A minibinder against cytidine deaminase

The target was cytidine deaminase from Endopterygota, possibly a single domain of it: MNPLLSHHFHLEKVPLESLDSVSQQSLQQAVKTRENAYNAYSKFKVGASVVTEDDLIFTGCNVENCTYTAICAERTAYVKAISEGHRKFKSVAVVAFQENNLTAPCGTCRQFMAEFGDVIVYIAKPTLEEVFVCRLNDLLPLRFHLD

The starting binder had this sequence: GSPNSLDLDVFNDSFDEAFEKVYQFYERNGMTVQDFNDLADMLQDMGIVSEEEAEGLKIRLIERLQ

The predicted pose of the binder on its target:
């Protein structure tokens, strides 16, 4: 690692109402789609939504099988949008509730999403009382994305 | 900086510097101790801090509040 390089992680905590309309809707839709999660094994429900450059919202929830493979909510949302021909995205929202825990995109989902460019990442509990905001590029290893 | 922002230099911040930044974010945003602990866990899940560092943040908060 080059010692002159640094990785800055920037996080904001904002009220839902401070976000633009499409971002608020994307968070609300992630809350709703979270209820469709198939998570019989982990019992951990995640909802996600992705917003395209054209302000269209695609949702996904996590889908598990008997612990051999799982598809995260974020990837589900991305794949649905990509299957409809979208390639450029502005934001991804991730909504989960586990008592006393926030949920960030997993490493596999971060790498998958990074293929399609940087986005704003919204992280929240289903109450949406507070929304954490960061950028996808801040969640990736510097070695893979330098220059 | 802004009371609603946290800026960590993952490569250059010492643990003490990182703690102070997270503590200022917590204090300025009126977070609860549970909110702080949730944030520490999230930073660990993101790979921003290690498991040991996340636990250290929680312990250090308790020490600071005493």
């Amino acid at each position: 690692m080059n010692p002159l390089l640094s990785h800055h992680f920037h996080l904001e905590k904002v009220p839902l109402e401070s976000l633009d309309s499409v971002s608020q809707q994307s968070l609300q839709q992630a809350v709703k789609t979270r209820e469709n999660a198939y998570n019989a094994y982990s019992k951990f429900k995640v909802g996600a939504s992705v917003v395209t450059e054209d302000d269209l919202i695609f949702t996904g929830c996590n889908v598990e099988n008997c612990t051999y493979t799982a598809i995260c909510a974020e990837r589900t949302a991305y794949v649905k949008a990509i299957s409809e021909g979208h390639r450029k995205f502005k934001s991804v929202a991730v909504v989960a509730f586990q008592e006393n825990n926030l949920t960030a995109p997993c490493g596999t989902c971060r790498q998958f999403m990074a293929e399609f460019g940087d986005v704003i990442v919204y992280i929240a509990k289903p109450t949406l009382e507070e929304v954490f905001v960061c950028r996808l590029n801040d969640l990736l290893p510097l070695r893979f994305h330098l220059d | 900086g802004s009371p609603n922002s946290l800026d960590l230099d993952v490569f250059n911040d010492s643990f003490d510097e990182a703690f102070e930044k997270v503590y200022q974010f917590y204090e300025r945003n009126g977070m609860t101790v549970q909110d702080f602990n949730d944030l520490a866990d999230m930073l660990q899940d993101m790979g921003i801090v290690s498991e040991e560092e996340a636990e250290g943040l929680k312990i250090r908060l308790i020490e600071r509040l005493q």

All structures and changes in binding described here were computed by a model, and none was measured.

1. The first candidate carried M46→Y, in the binder's second helix. The methionine lay against target F9, A104 and L139, and its backbone hydrogen-bonded to target R110. Relative to the starting design, its parent, the mutation was predicted to be strongly deleterious. The model could no longer place the binder reliably, so there were no new contacts to read. A rigid ring tipped with a hydroxyl may have been too long and too polar for this greasy recess.

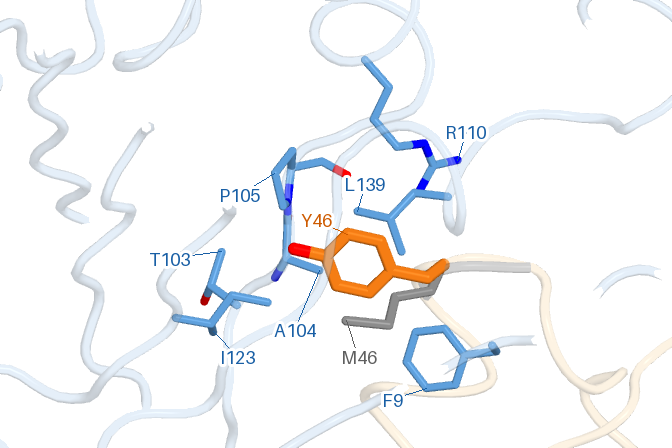
M46→Y is laid onto the parent's pose, with the old side chain gray, the new one orange and target residues, including F9, A104, R110 and L139, blue. In every panel, a dashed line is a polar contact in that particular model; only those that persist from model to model count as bonds in the text.

2. Next, L8→A and F11→H were made together. L8, in the binder's strand, paired its backbone with target F9 and leaned on that residue, while F11, in the following loop, covered target L5 and S6. The pair was predicted to be deleterious. No trustworthy binding geometry emerged. Both mutations reduced hydrophobic surface, a plausible cause, but their effects could not be separated.

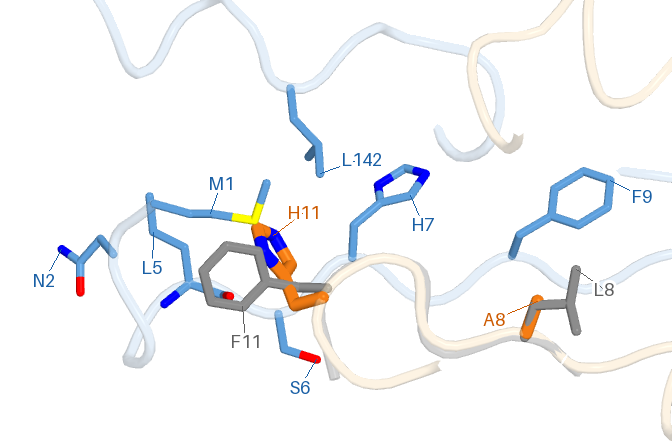
L8→A and F11→H are shown with target residues including L5, S6, H7, F9 and L142.

3. L8→I replaced the leucine facing target F9 with its isomer. This was predicted to be neutral, and the parent was kept. Isoleucine preserved the backbone hydrogen bond but not the packing against F9. Binder D7 left target H10 and, along with binder D9, hydrogen-bonded to target H8, while binder M46 lost its bond to target R110. Beta-branched residues suit strands, and the gains and losses may simply have balanced.

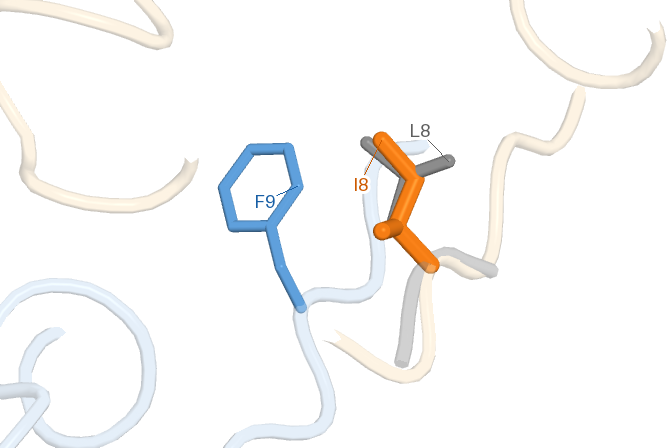
L8→I is shown beside target F9.

4. In the second helix, D41→N removed the charge from a residue that only grazed target N101. The mutation was predicted to be beneficial, and this candidate became the parent. The asparagine hydrogen-bonded to the backbone of target N100. Binder D38 and M42 also engaged target N101, and binder F25 reached target L11, although M42 let go of target L11 and F132, and binder N4 lost its backbone bond to target K13. An amide can donate a hydrogen bond where a carboxylate cannot, which probably helped seat the helix against this target loop.

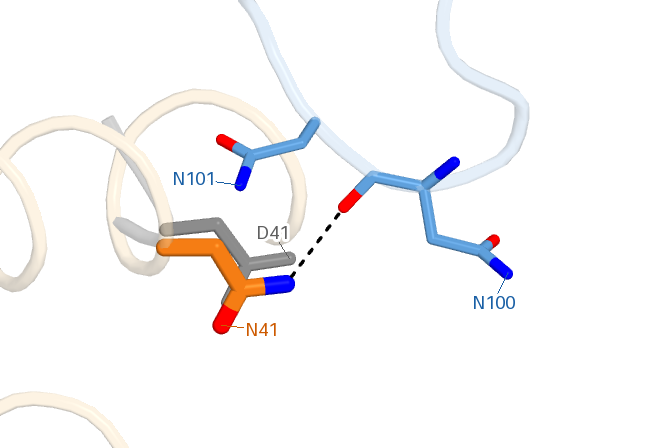
D41→N is shown with target N100 and N101.

5. On that parent, D7→G was combined with L39→F. D7, in the strand, touched and hydrogen-bonded to target H10, and L39, in the second helix, just reached target L11 and L102. The combination was predicted to be strongly deleterious, and it left the binder's placement uncertain. Glycine may have loosened the strand, or phenylalanine may have crowded the helix, but neither was tested alone.

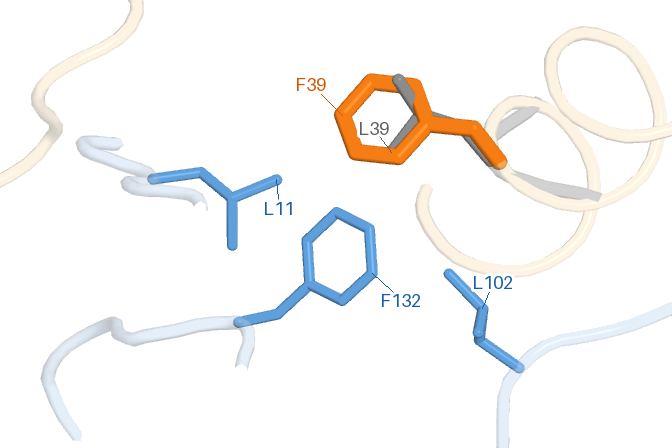
L39→F is laid onto the parent's pose near target L11, L102 and F132.

6. D9→Q changed a strand residue that rested against target H8. It was predicted to be deleterious. The glutamine only brushed target H7 and H8, and binder F11 lost contact with target S6. The shorter, negatively charged aspartate may have been a better partner for this histidine-rich stretch.

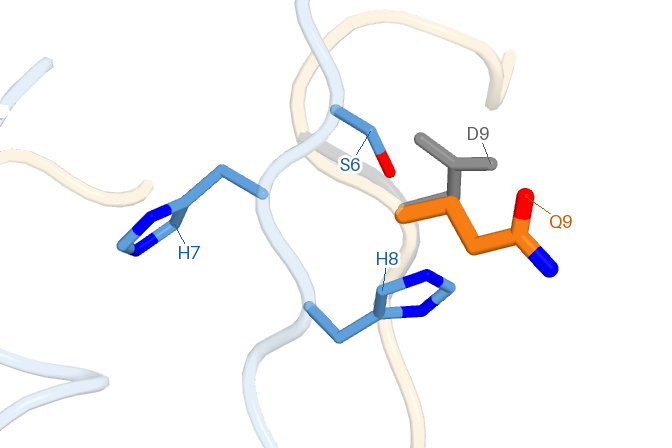
D9→Q is shown with target S6, H7 and H8.

7. This candidate joined D45→S, in the second helix, with S50→T, in the loop beyond it. D45 hydrogen-bonded to target N101, whereas S50 had no consistent partner on the target. Together they were predicted to be beneficial, and both entered the parent. S45 gave up the bond to N101, and its backbone bonded to target R110, while T50 still made no lasting contact. Less bulk or charge at position 45 may have let the helix settle, though the gain could not be assigned to either mutation.

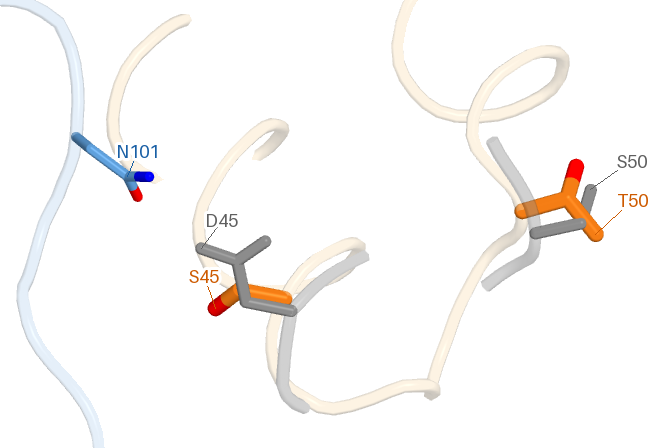
D45→S and S50→T are shown with target N101.

8. L8→R put a long, charged side chain where leucine paired with and leaned on target F9. The model predicted this to be strongly deleterious and found no dependable arrangement of the complex. Arginine is costly to shield from water, and it probably fitted poorly into the nonpolar space beside F9.

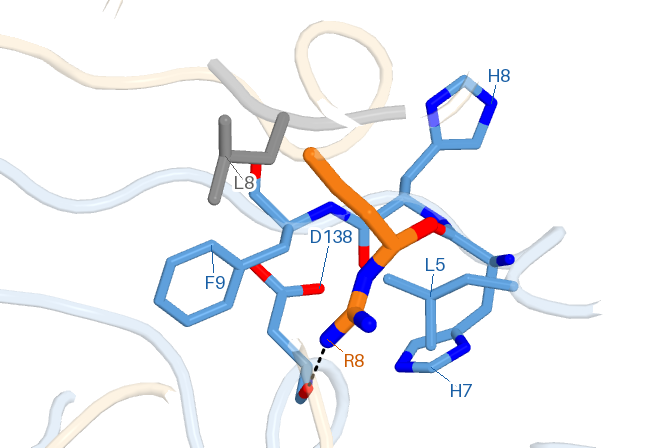
L8→R is shown with target L5, H7, H8, F9 and D138.

9. At the same position, L8→F offered target F9 an aromatic neighbour in place of the leucine. This mutation was also predicted to be strongly deleterious. Phenylalanine retained both the backbone hydrogen bond and the packing against F9, so the contacts did not explain the result. Taken with alanine, isoleucine and arginine, it suggested that the site preferred a medium-sized aliphatic side chain, and that hydrophobicity alone was insufficient.

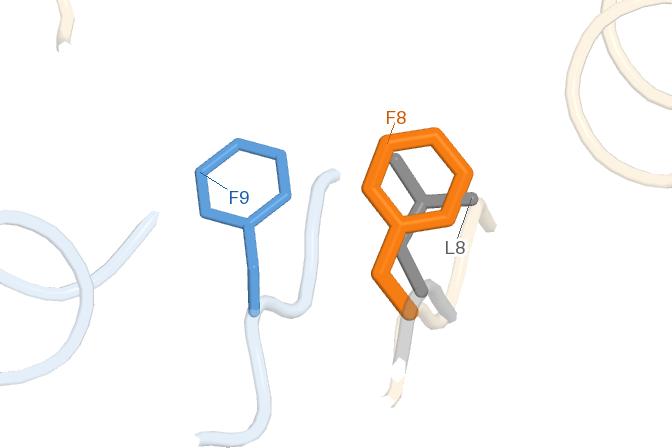
L8→F is shown beside target F9.

10. M46→F replaced the methionine nestled among target F9, A104 and L139. The candidate was predicted to be deleterious. The ring kept those contacts and the backbone bond to target R110, and also reached target I123. Binder M42 traded target A104 for L11, and binder D7 gained a hydrogen bond to target H8. Since tyrosine had fared badly here too, the recess seemed to favor a flexible chain over a rigid ring, even one that touched more of the target.

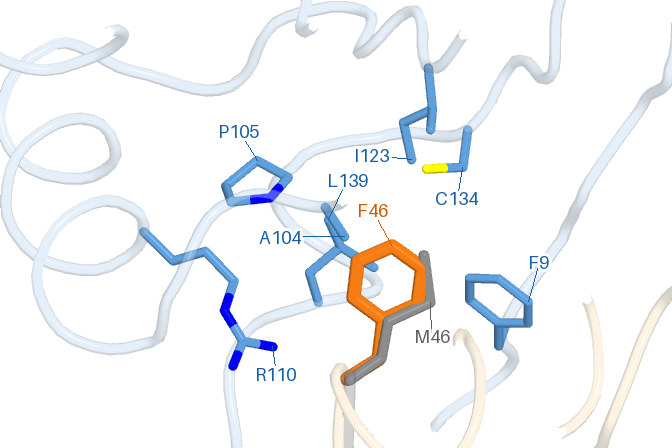
M46→F is shown among target residues including F9, A104, R110, I123 and L139.

11. D38→E and L39→F altered adjacent residues in the second helix. D38 lay against target N100 and N101, hydrogen-bonded to the N101 backbone and formed a salt bridge with target K125, while L39 skimmed target L11 and L102. The pair was predicted to be strongly deleterious. Glutamate kept the packing and salt bridge but lost the hydrogen bond, and phenylalanine pressed against target L11 and F132. Binder L6 lost its packing against target L11, and binder M42 moved from target A104 to F132. The ring may have displaced its neighbours, but the longer acid could also have been responsible.

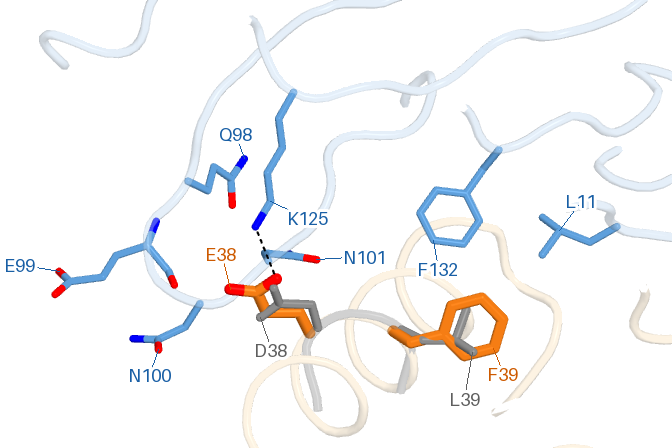
D38→E and L39→F are shown with target residues including L11, N100, N101, K125 and F132.

12. In the first helix, F25→W enlarged a ring that sat against target L11, E12, K13 and F132. The prediction was strongly deleterious. Tryptophan kept these partners except E12, while binder D7 gained a bond to target H8 and binder M42 reached target L11. Such modest shifts did not account for so large an effect, though the wider ring may have been hard to accommodate.

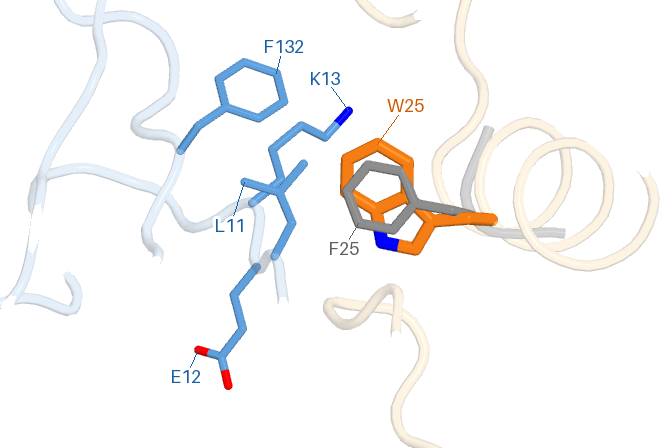
F25→W is shown with target L11, E12, K13 and F132.

13. L6→A shortened a strand residue that met target L11 through both backbone pairing and packing. This was predicted to be strongly deleterious, and the binder could not be positioned with confidence. Alanine offers the same backbone groups as leucine, so the strand pairing probably depended on support from the larger side chain.

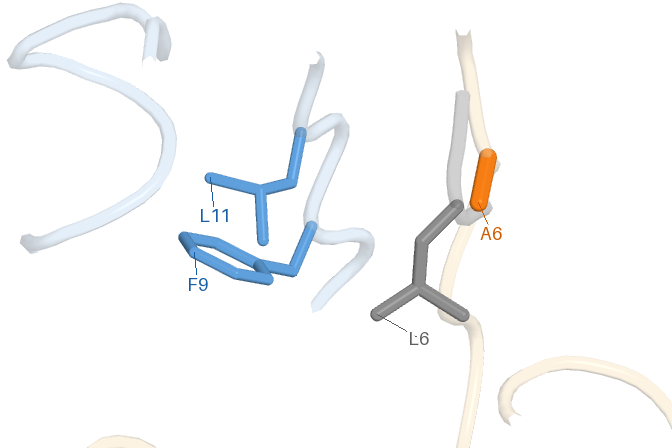
L6→A is shown with target F9 and L11.

14. I48→W changed a residue in the loop after the second helix that touched target F9. The mutation was predicted to be strongly deleterious. Tryptophan spread across target H7, H8, F9 and D138 and hydrogen-bonded to the D138 backbone, and binder N29 gained a backbone bond to target K13. However, binder F11 lost target L5 and L142, and binder M46 lost its bond to target R110. The bulky ring apparently made its contacts at the expense of more useful ones.

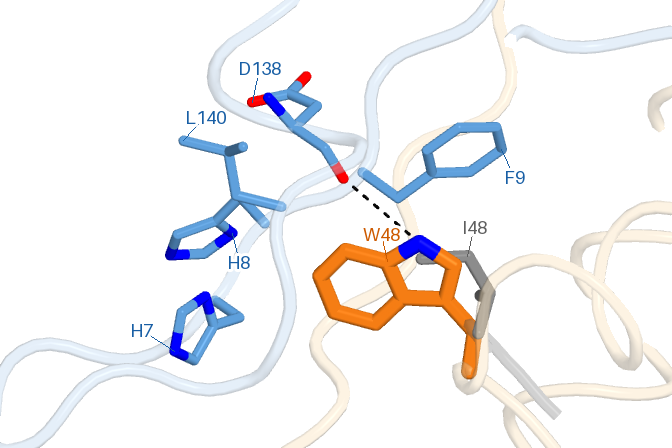
I48→W is shown with target H7, H8, F9, D138 and L140.

15. A18→K introduced a positive charge in the first helix, where alanine had no persistent contact with the target. It was predicted to be beneficial, and the candidate became the parent. Lysine made no persistent contact either, so the interface offered no explanation. An indirect effect was possible, such as better charge balance within this acidic binder.

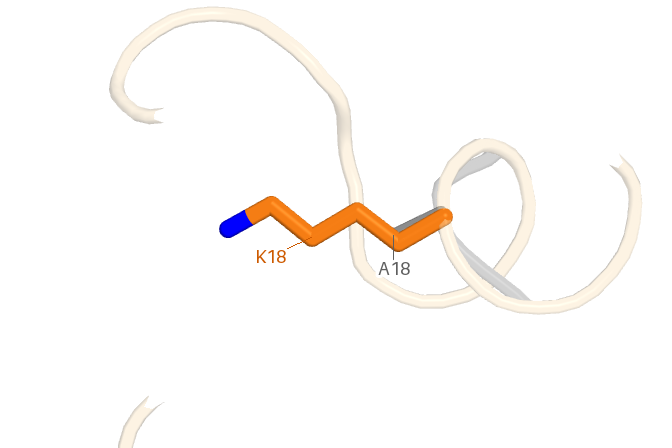
A18→K is shown, with no target residue near enough to be drawn.

16. F11→E was paired with N41→D. Binder F11 lay across target L5, S6, H7 and L142, while N41 touched target N101 and hydrogen-bonded to the backbone of target N100. These mutations were predicted to be deleterious. E11 made only glancing contact with target L5 and H7, as did D41 with target N100. Binder F25 also lost target E12, and binder M42 lost its backbone bond to target N101. Undoing the fourth candidate's mutation probably contributed, and a charge on the hydrophobic patch may have added to the cost.

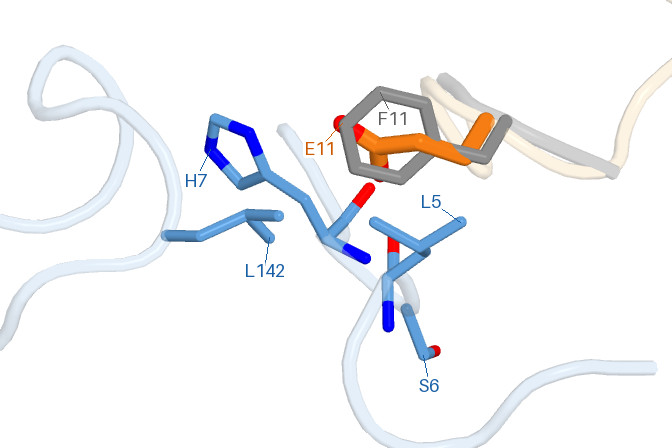
F11→E is shown with target L5, S6, H7 and L142.

17. M31→H changed a residue in the loop between the first and second helices that rested on target K13. The model predicted it to be deleterious. Histidine stayed against K13 and added a hydrogen bond to it, so the contacts gave no clear reason. Methionine may have been the better match for the nonpolar stem of the lysine.

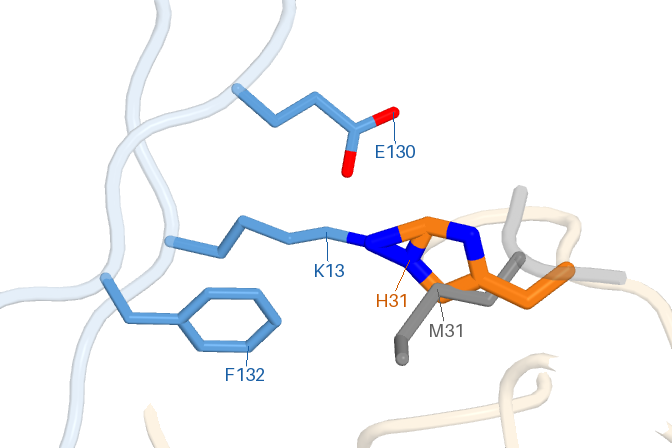
M31→H is shown with target K13, E130 and F132.

The best design was the fifteenth candidate, carrying A18→K, D41→N, D45→S and S50→T. Its interface was modelled with confidence, and it was predicted to bind far better than the starting design. Its sequence was: GSPNSLDLDVFNDSFDEKFEKVYQFYERNGMTVQDFNDLANMLQSMGIVTEEEAEGLKIRLIERLQ

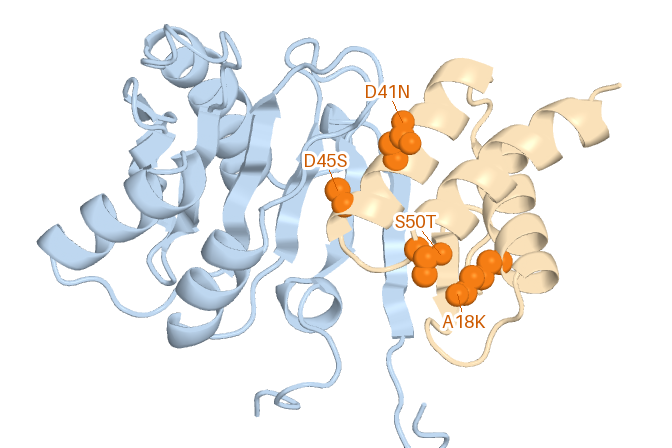
The whole final complex is shown with the target pale blue, the binder pale orange and the side chains that differ from the start as orange spheres.

For this target, the predictions favored backbone pairing of binder residues 6, 8 and 10 with target L11, F9 and H7, respectively. They preferred leucine at 6, leucine or isoleucine at 8, and aspartate at 9. Around that strand they favored closely fitted hydrophobic residues: flexible methionine at 46 and isoleucine at 48 against target F9, phenylalanine at 25 against target L11 and F132, and methionine at 31 beside target K13. Binder F11, M42 and L43 added nonpolar contacts, though none was mutated alone.

Along target N100 and N101, the predictions favored short polar side chains, most clearly asparagine at binder position 41. Support for serine at 45, and for aspartate at 38 with its salt bridge to target K125, came only from paired mutations. Lysine at 18 was favored without any lasting target contact. The changes to avoid, according to the model, were trimming the strand's leucines, putting arginine at 8, and introducing new or larger rings at 8, 25, 31, 46 or 48, even when they added contacts.